# Antibody replacements at the interface with SdhE

The target was SdhE, an FAD assembly factor from Pseudomonadota, and the binder was an antibody Fv. All structures here were predicted, and all changes in binding were computed from them rather than measured.

Target sequence: MSINRGRVRWQCRRALLELDLVFMRFLERHFDRLTDDQLADLDDLLRCDDYDLWAFVNGSKACEVDRWKEMVGLLRQR

Starting design: VH: QVQLQESGPGLVKPSQTLSLTCSFSGFSISSIHFRAGWIRQPSGKGLEWLAHIYSMDMKEYNPSLKSRLTISKDTSKNQVSLKITSVTAADTAVYFCARLVNPTPVLDSWGQGTLVTVSS VL: DIQMTQSTSSLSASVGDRVTITCRASQSIKKYLNWYQQKPGKAVKLLIYWASKLQSGVPSRFSGSGSGTDYTLTISSLQQEDFATYFCQQDFSTSETFGQGTKLEIK

Computed backbone of the complex, before any changes:
């Protein structure tokens, strides 16, 4: 059995509008290519609240958690 | 404070359709963070997951029961419903609804359960 | 489906004891493991999620650990109110499954 991709996709929807738009782009361009290990890292990152996530994504706060860095990098891409 | 309350028929005859409703108070099921599920427990036995419904009308069903299950929601009534067709004695159980809210990824609030007995 | 096995169905202990309940998955579930407490006539209560995260409002005497296939729930100093049945659950896959439960009896 593999990770529940539908649940992780649902967790990508966010209340903060700017962040939700970033995640919608990420879902369109990157999500389907992620491995199960990458999805687990994303799922862990998604447990952050919207303001912390937005700070990582817009660059105003450095991401200090190594396993999140790849996903933050993908979220920063167009 | 979020409260969930199951409502069901109590007694259902074999071959009929079992209809269950979960009413939410203190939380709107139109929230984009909404996910709810149904779990059942036969007397003296373990818990069995039945179905989930998500805010975006995405639905998931237990594969062993999928052909008999329908989950739905009514945002105007703030309710989630489950139907089980063609019931047998094996469907006798306490039925629970439970919800998840992002970023809490698990079933963090459960109803108290409603007993449904399938008997002729 | 991923089978969840709680090898102990019933466990007796005294107030103040340290109690450990185990749960084994039929494949790695990558810490997608939750623990619940069930008492008769009461709503099921989430204790631990993500294998080790303590749910808000749950006493700190409860803790969880494990990875891969093997997970444990520990109660560091058992209280009278901890008499209950404890279930593990995996939410790694779409078809979520529960362990059979471990009934904790207090002498």
């Amino acid at each position: 059995m593999s990770i529940n991709r539908g649940r992780v996709r649902w967790q990508c929807r966010r209340a903060l509008l700017e962040l939700d738009l970033v995640f919608m782009r990420f879902l369109e361009r990157h999500f389907d290519r992620l491995t199960d290990d990458q999805l687990a890292d994303l799922d862990d990152l998604l447990r952050c609240d919207d303001y912390d996530l937005w700070a990582f994504v817009n660059g105003s706060k450095a991401c200090e958690v190594d396993r999140w860095k790849e996903m933050v990098g993908l979220l920063r891409q167009r | 404070q979020v409260q969930l309350q199951e409502s069901g028929p109590g007694l259902v005859k074999p071959s009929q359709t079992l209809s269950l409703t979960c009413s939410f108070s203190g939380f709107s099921i139109s929230s984009i963070h909404f996910r709810a599920g149904w779990i059942r427990q036969p007397s003296g036995k373990g818990l069995e997951w039945l179905a989930h419904i998500y805010s975006m009308d995405m639905k998931e069903y237990n594969p062993s029961l999928k052909s008999r299950l329908t989950i739905s929601k009514d945002t105007s009534k703030n309710q989630v419903s489950l139907k089980i067709t063609s019931v047998t004695a094996a469907d006798t159980a306490v039925y629970f609804c439970a919800r998840l809210v992002n970023p809490t990824p698990v079933l963090d609030s459960w109803g108290q359960g409603t007993l449904v007995t399938v008997s002729s | 489906d991923i089978q969840m096995t709680q090898s102990t169905s019933s466990l007796s202990a005294s107030v103040g004891d340290r109690v450990t309940i185990t749960c084994r998955a039929s494949q790695s579930i990558k810490k997608y493991l939750n623990w619940y407490q069930q008492k008769p006539g009461k709503a099921v209560k989430l204790l631990i999620y993500w294998a080790s995260k303590l749910q808000s409002g749950v006493p700190s005497r409860f803790s969880g650990s494990g990875s891969g296939t093997d997970y444990t729930l520990t109660i560091s100093s058992l209280q009278q109110e901890d008499f209950a049945t404890y279930f593990c659950q995996q939410d790694f896959s779409t078809s979520e499954t529960f362990g059979q439960g471990t009934k904790l009896e207090i002498k």

Numbering runs sequentially along each chain, and antibody residues are labelled heavy or light.

In the starting model, the heavy chain gathered around target W10, a helix residue touched by heavy R35, Y54, S55 and N102. The light chain lay along the target's N-terminal loop, M1 to N4, and reached a charged helical stretch bearing target D37, D43 and R47. Each candidate was compared with the parent, the best design up to that point.

Candidate 1. Light S93F, in CDR-L3, was computed to be strongly unfavorable. Serine had rested against target M1, whereas the phenylalanine variant could not be placed reliably on the target. The ring may have been too bulky for the space beside the N-terminal loop.

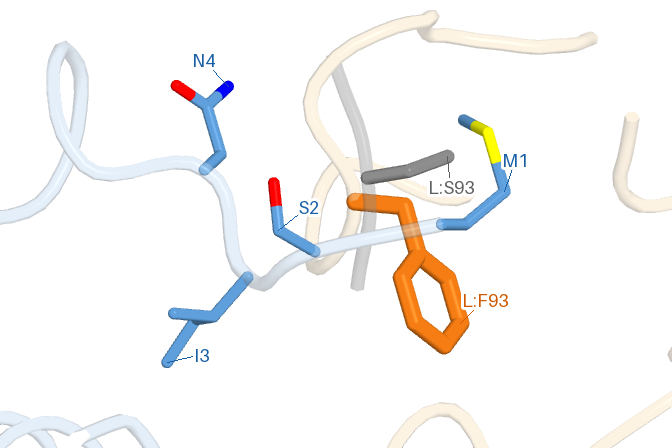
Light S93F beside target M1 to N4, with the old side chain in gray, the new one in orange and target residues in blue. Only one of the repeated predictions is pictured each time, with dashes for its possible hydrogen bonds; the text goes by what most predictions agree on, which may be fewer bonds.

Candidate 2. Light D91E, in CDR-L3, was computed to be about neutral, and the parent stayed. The backbone hydrogen bond from this position to target R7 gave way to a glancing contact. Heavy M56 also lost touch with target R13, and heavy P105 with target R47. The contacts did not explain why these losses cost so little.

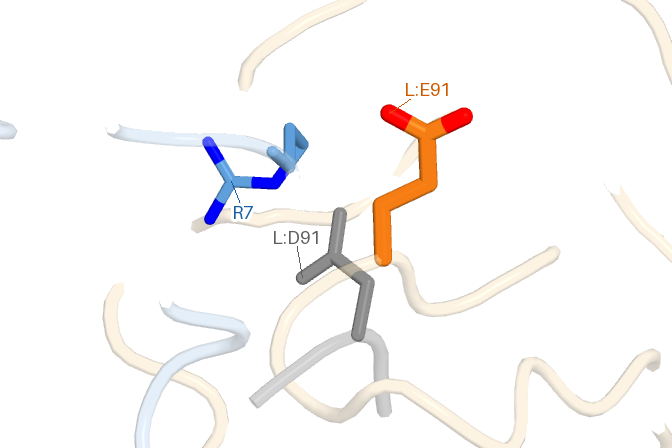
Light D91E beside target R7.

Candidate 3. Heavy N102Q + light F92W was expected to help greatly and became the parent. In CDR-H3, asparagine had hydrogen-bonded to the backbone of target Q11. The longer glutamine bonded to the backbones of target W10 and R13 instead, while still lying against W10 and Q11. In CDR-L3, tryptophan kept phenylalanine's contacts with target S2, I3 and N4. With its larger ring and an NH donor, it also reached target D36 and A40 and hydrogen-bonded to the M1 backbone. Heavy P105 lost its contact with target R47. Either replacement could have supplied the gain, so neither earned the credit alone.

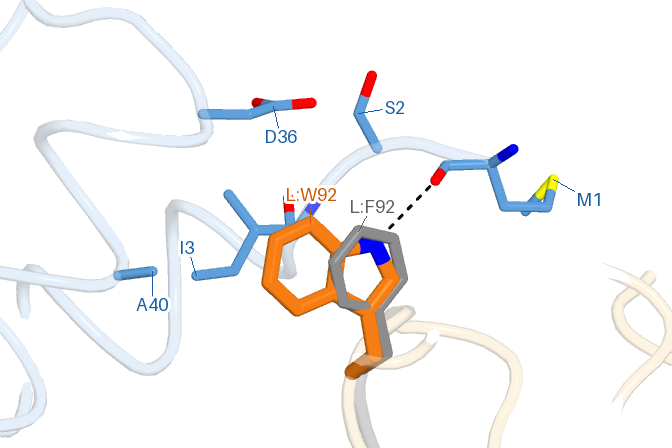
Light F92W among target M1, S2, I3, D36 and A40.

Candidate 4. Heavy E60T, in CDR-H2, was expected to hurt badly. Glutamate had hydrogen-bonded to target N4, and with threonine no dependable arrangement of the complex emerged. Threonine can also form hydrogen bonds, but it was probably too short to make this one.

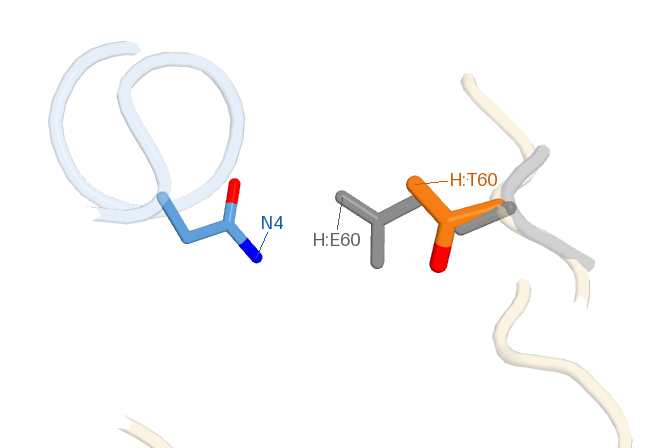
Heavy E60T near target N4, with the variant laid onto the parent's pose.

Candidate 5. Heavy Q102T + light Q27L was computed to be highly unfavorable. Both glutamines had hydrogen-bonded to the target backbone, heavy Q102 at W10 and R13, and light Q27, in CDR-L1, at M1. The variant's placement was uncertain. Threonine has less reach and leucine has no polar side-chain group, so either could have contributed.

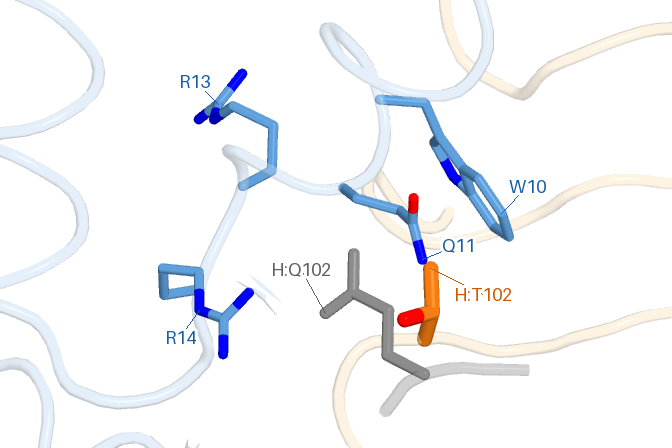
Heavy Q102T beside target W10, Q11, R13 and R14.

Candidate 6. Light S93T was expected to hurt severely. Threonine touched target M1 as serine had, but neighboring light W92 lost its hydrogen bond to the M1 backbone. Together with the phenylalanine result, this suggested that even one extra methyl group could disturb the local fit.

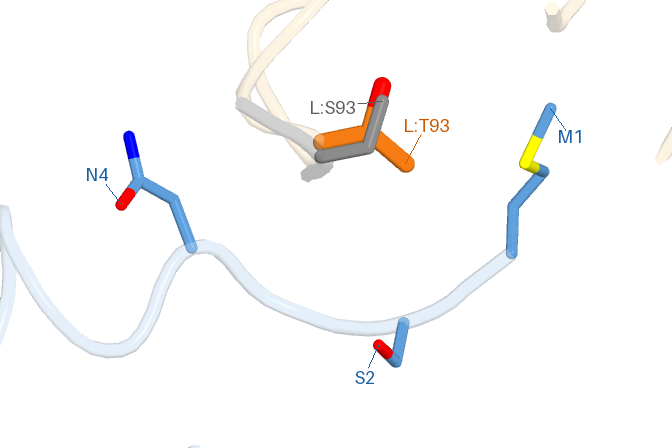
Light S93T near target M1, S2 and N4.

Candidate 7. Heavy Y54R, in CDR-H2, was computed to be very unfavorable. The parent's tyrosine lay against target R7 and W10, while the arginine variant had no reliable bound model. Trading an aromatic ring for a positive charge near target R7 plausibly sacrificed packing and added repulsion.

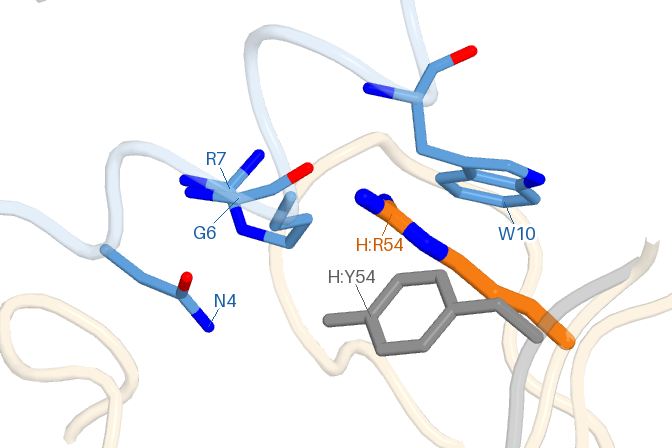
Heavy Y54R laid onto the parent's pose, with target N4, G6, R7 and W10.

Candidate 8. Light Y32R, in CDR-L1, was expected to hurt substantially. Tyrosine had leaned on target D43 and hydrogen-bonded to it. Arginine made a salt bridge with D43 and touched target R47, but its charge lay close to both target R7 and R47. Light W92 also lost its bond to target M1 and its contact with S2. Repulsion and these losses apparently outweighed the salt bridge, a reason to check the neighbors of any inviting charge partner.

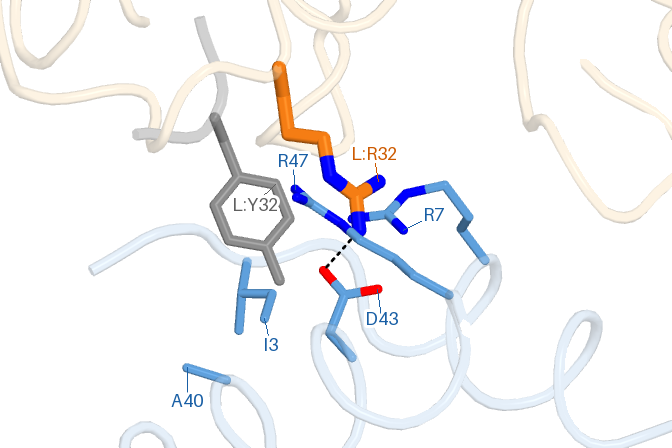
Light Y32R among target I3, R7, A40, D43 and R47.

Candidate 9. Heavy Q102T alone was computed to be strongly unfavorable. Without the glutamine that had bonded to the backbones of target W10 and R13, the complex could not be modelled with confidence. This replacement was therefore sufficient to account for candidate 5, leaving the effect of light Q27L unknown.

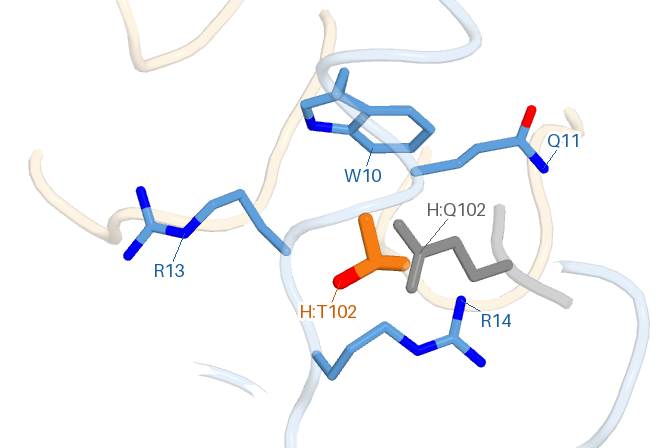
Heavy Q102T with target W10, Q11, R13 and R14.

Candidate 10. Heavy Y54M was expected to hurt greatly. Methionine replaced the ring that had met target R7 and W10, and no trustworthy placement resulted. Because methionine is uncharged, repulsion could not explain both outcomes at this position. Loss of tyrosine's flat, rigid surface was a likelier common cause.

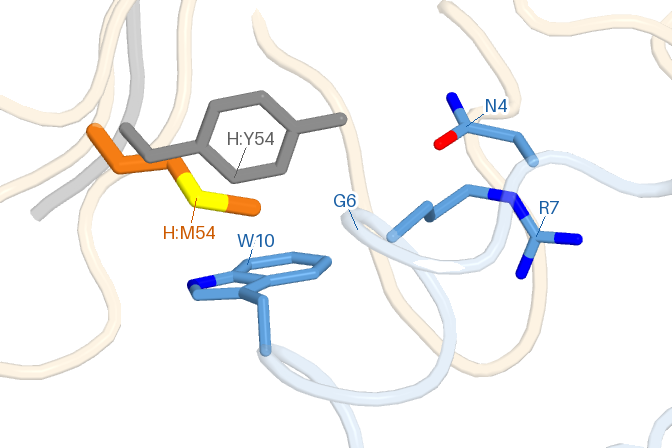
Heavy Y54M overlaid on the parent's pose, near target N4, G6, R7 and W10.

Candidate 11. Heavy Q102S + light K30N was computed to be unfavorable by a wide margin, and the binding arrangement was left in doubt. The pair removed the amide that had bonded to the backbones of target W10 and R13, along with the CDR-L1 lysine that had formed a salt bridge with target D37. Serine probably lacked reach, like threonine, but the two effects could not be separated.

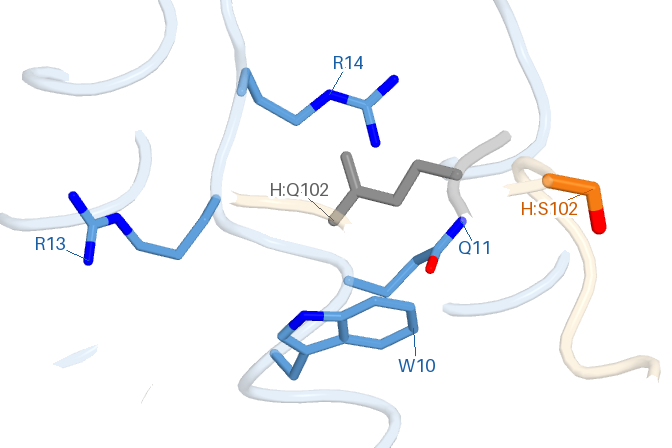
Heavy Q102S laid onto the parent's pose, beside target W10, Q11, R13 and R14.

Candidate 12. Heavy Y54N was expected to hurt badly, and it gave no dependable model of the complex. A small polar amide seemed a poor substitute for a ring against target R7 and W10. Charged, hydrophobic and polar replacements had now all fared poorly, pointing to tyrosine's shape, although none of them tested another aromatic.

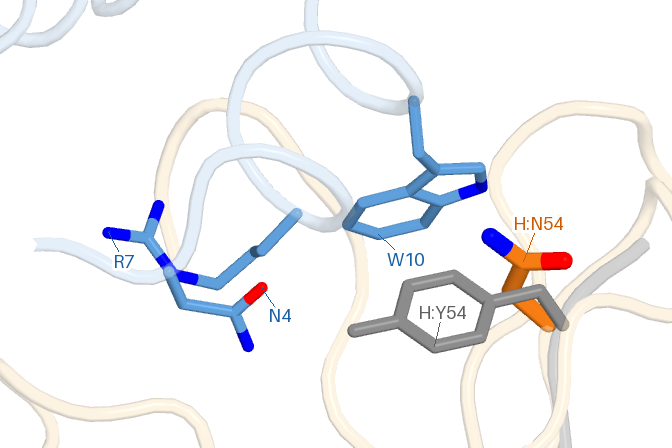
Heavy Y54N overlaid on the parent's pose, with target N4, R7 and W10.

Candidate 13. Heavy R35G, in CDR-H1, was computed to be favorable and was carried forward. Arginine had pressed against target R7 and W10, putting two positive charges close together, whereas glycine only grazed W10. Heavy M58 gained contact with target W10, heavy P103 with target R47 and heavy P105 with target R7. Meanwhile, heavy H33 left target R14 and heavy M58 left target G6. Removing the side chain may have relieved repulsion and let nearby loops settle.

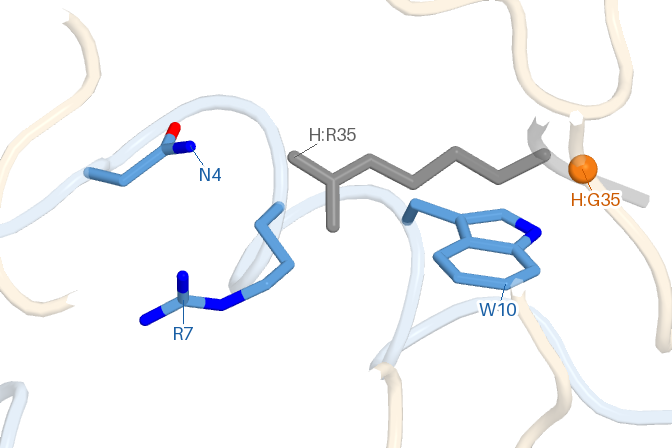
Heavy R35G near target N4, R7 and W10.

Candidate 14. Light W50M, in CDR-L2, was expected to help and joined the parent. Methionine lay against target R47 as tryptophan had. In CDR-H3, heavy P103 now touched target C48, and heavy P105 regained target R47. The slimmer, flexible side chain may have made room for that loop.

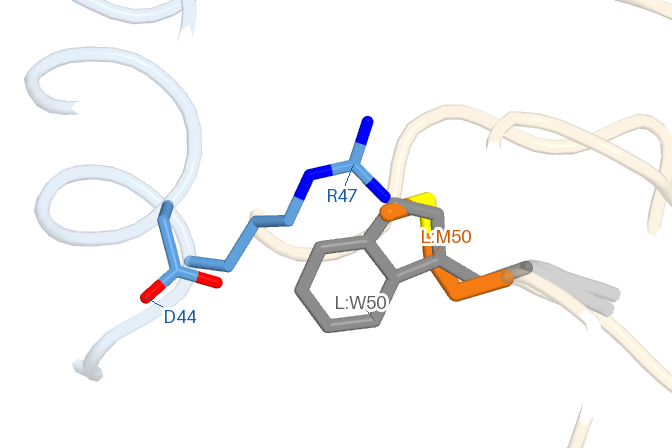
Light W50M beside target D44 and R47.

Candidate 15. Heavy M58F + light W92F was computed to be highly unfavorable. In CDR-H2, methionine had touched target R9 and W10, while phenylalanine touched G6 and R9. Light F92 merely rested on target M1, giving up tryptophan's contacts with target S2, I3 and A40 and its hydrogen bonds to M1 and N4. Light T94 also lost a hydrogen bond to target N4. Both chains' contacts changed, so neither replacement could be blamed alone.

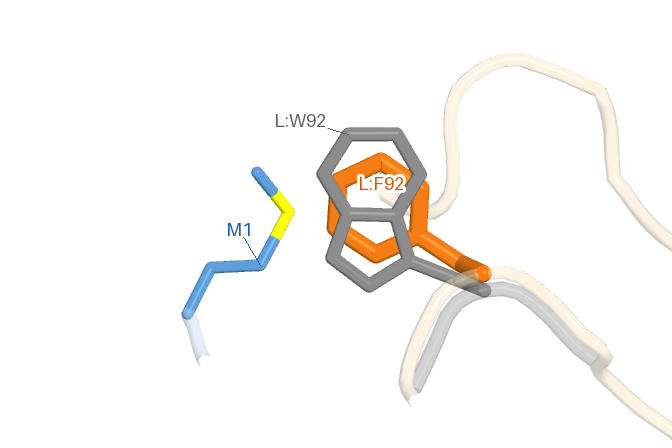
Light W92F beside target M1, with the parent laid onto the variant's pose.

The best design overall was candidate 14, carrying heavy R35G + N102Q and light W50M + F92W. It was predicted to bind far better than the starting design, and its interface was modelled with confidence.

Final design: VH: QVQLQESGPGLVKPSQTLSLTCSFSGFSISSIHFGAGWIRQPSGKGLEWLAHIYSMDMKEYNPSLKSRLTISKDTSKNQVSLKITSVTAADTAVYFCARLVQPTPVLDSWGQGTLVTVSS VL: DIQMTQSTSSLSASVGDRVTITCRASQSIKKYLNWYQQKPGKAVKLLIYMASKLQSGVPSRFSGSGSGTDYTLTISSLQQEDFATYFCQQDWSTSETFGQGTKLEIK

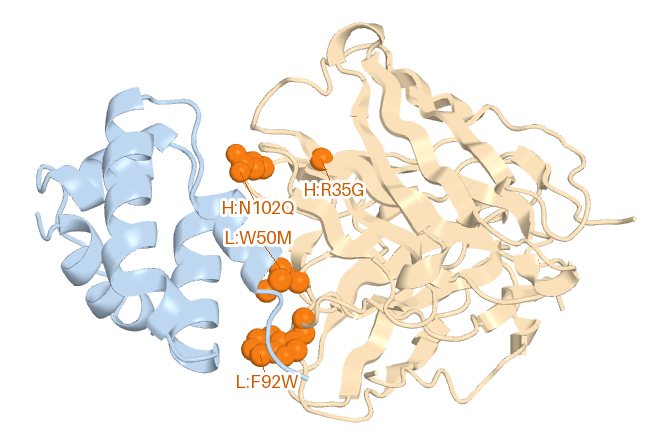
The whole final complex, with the target in pale blue, the binder in pale orange and side chains that differ from the start as orange spheres.

Around target W10, the predictions favored tyrosine at heavy 54 for packing and glutamine at heavy 102 for reaching the target backbone. Along the target's N-terminal loop, they favored a long hydrogen-bonding glutamate at heavy 60 and a small serine at light 93. Tryptophan at light 92, methionine at heavy 58 and lysine at light 30 also suited the modelled interface, though they were only tested in pairs of replacements. Near target R7 and R47, glycine at heavy 35 and methionine at light 50 were preferred over the larger originals. The predictions argued against arginine at heavy 35, heavy 54 or light 32, added bulk at light 93, and shorter side chains at heavy 60 or 102.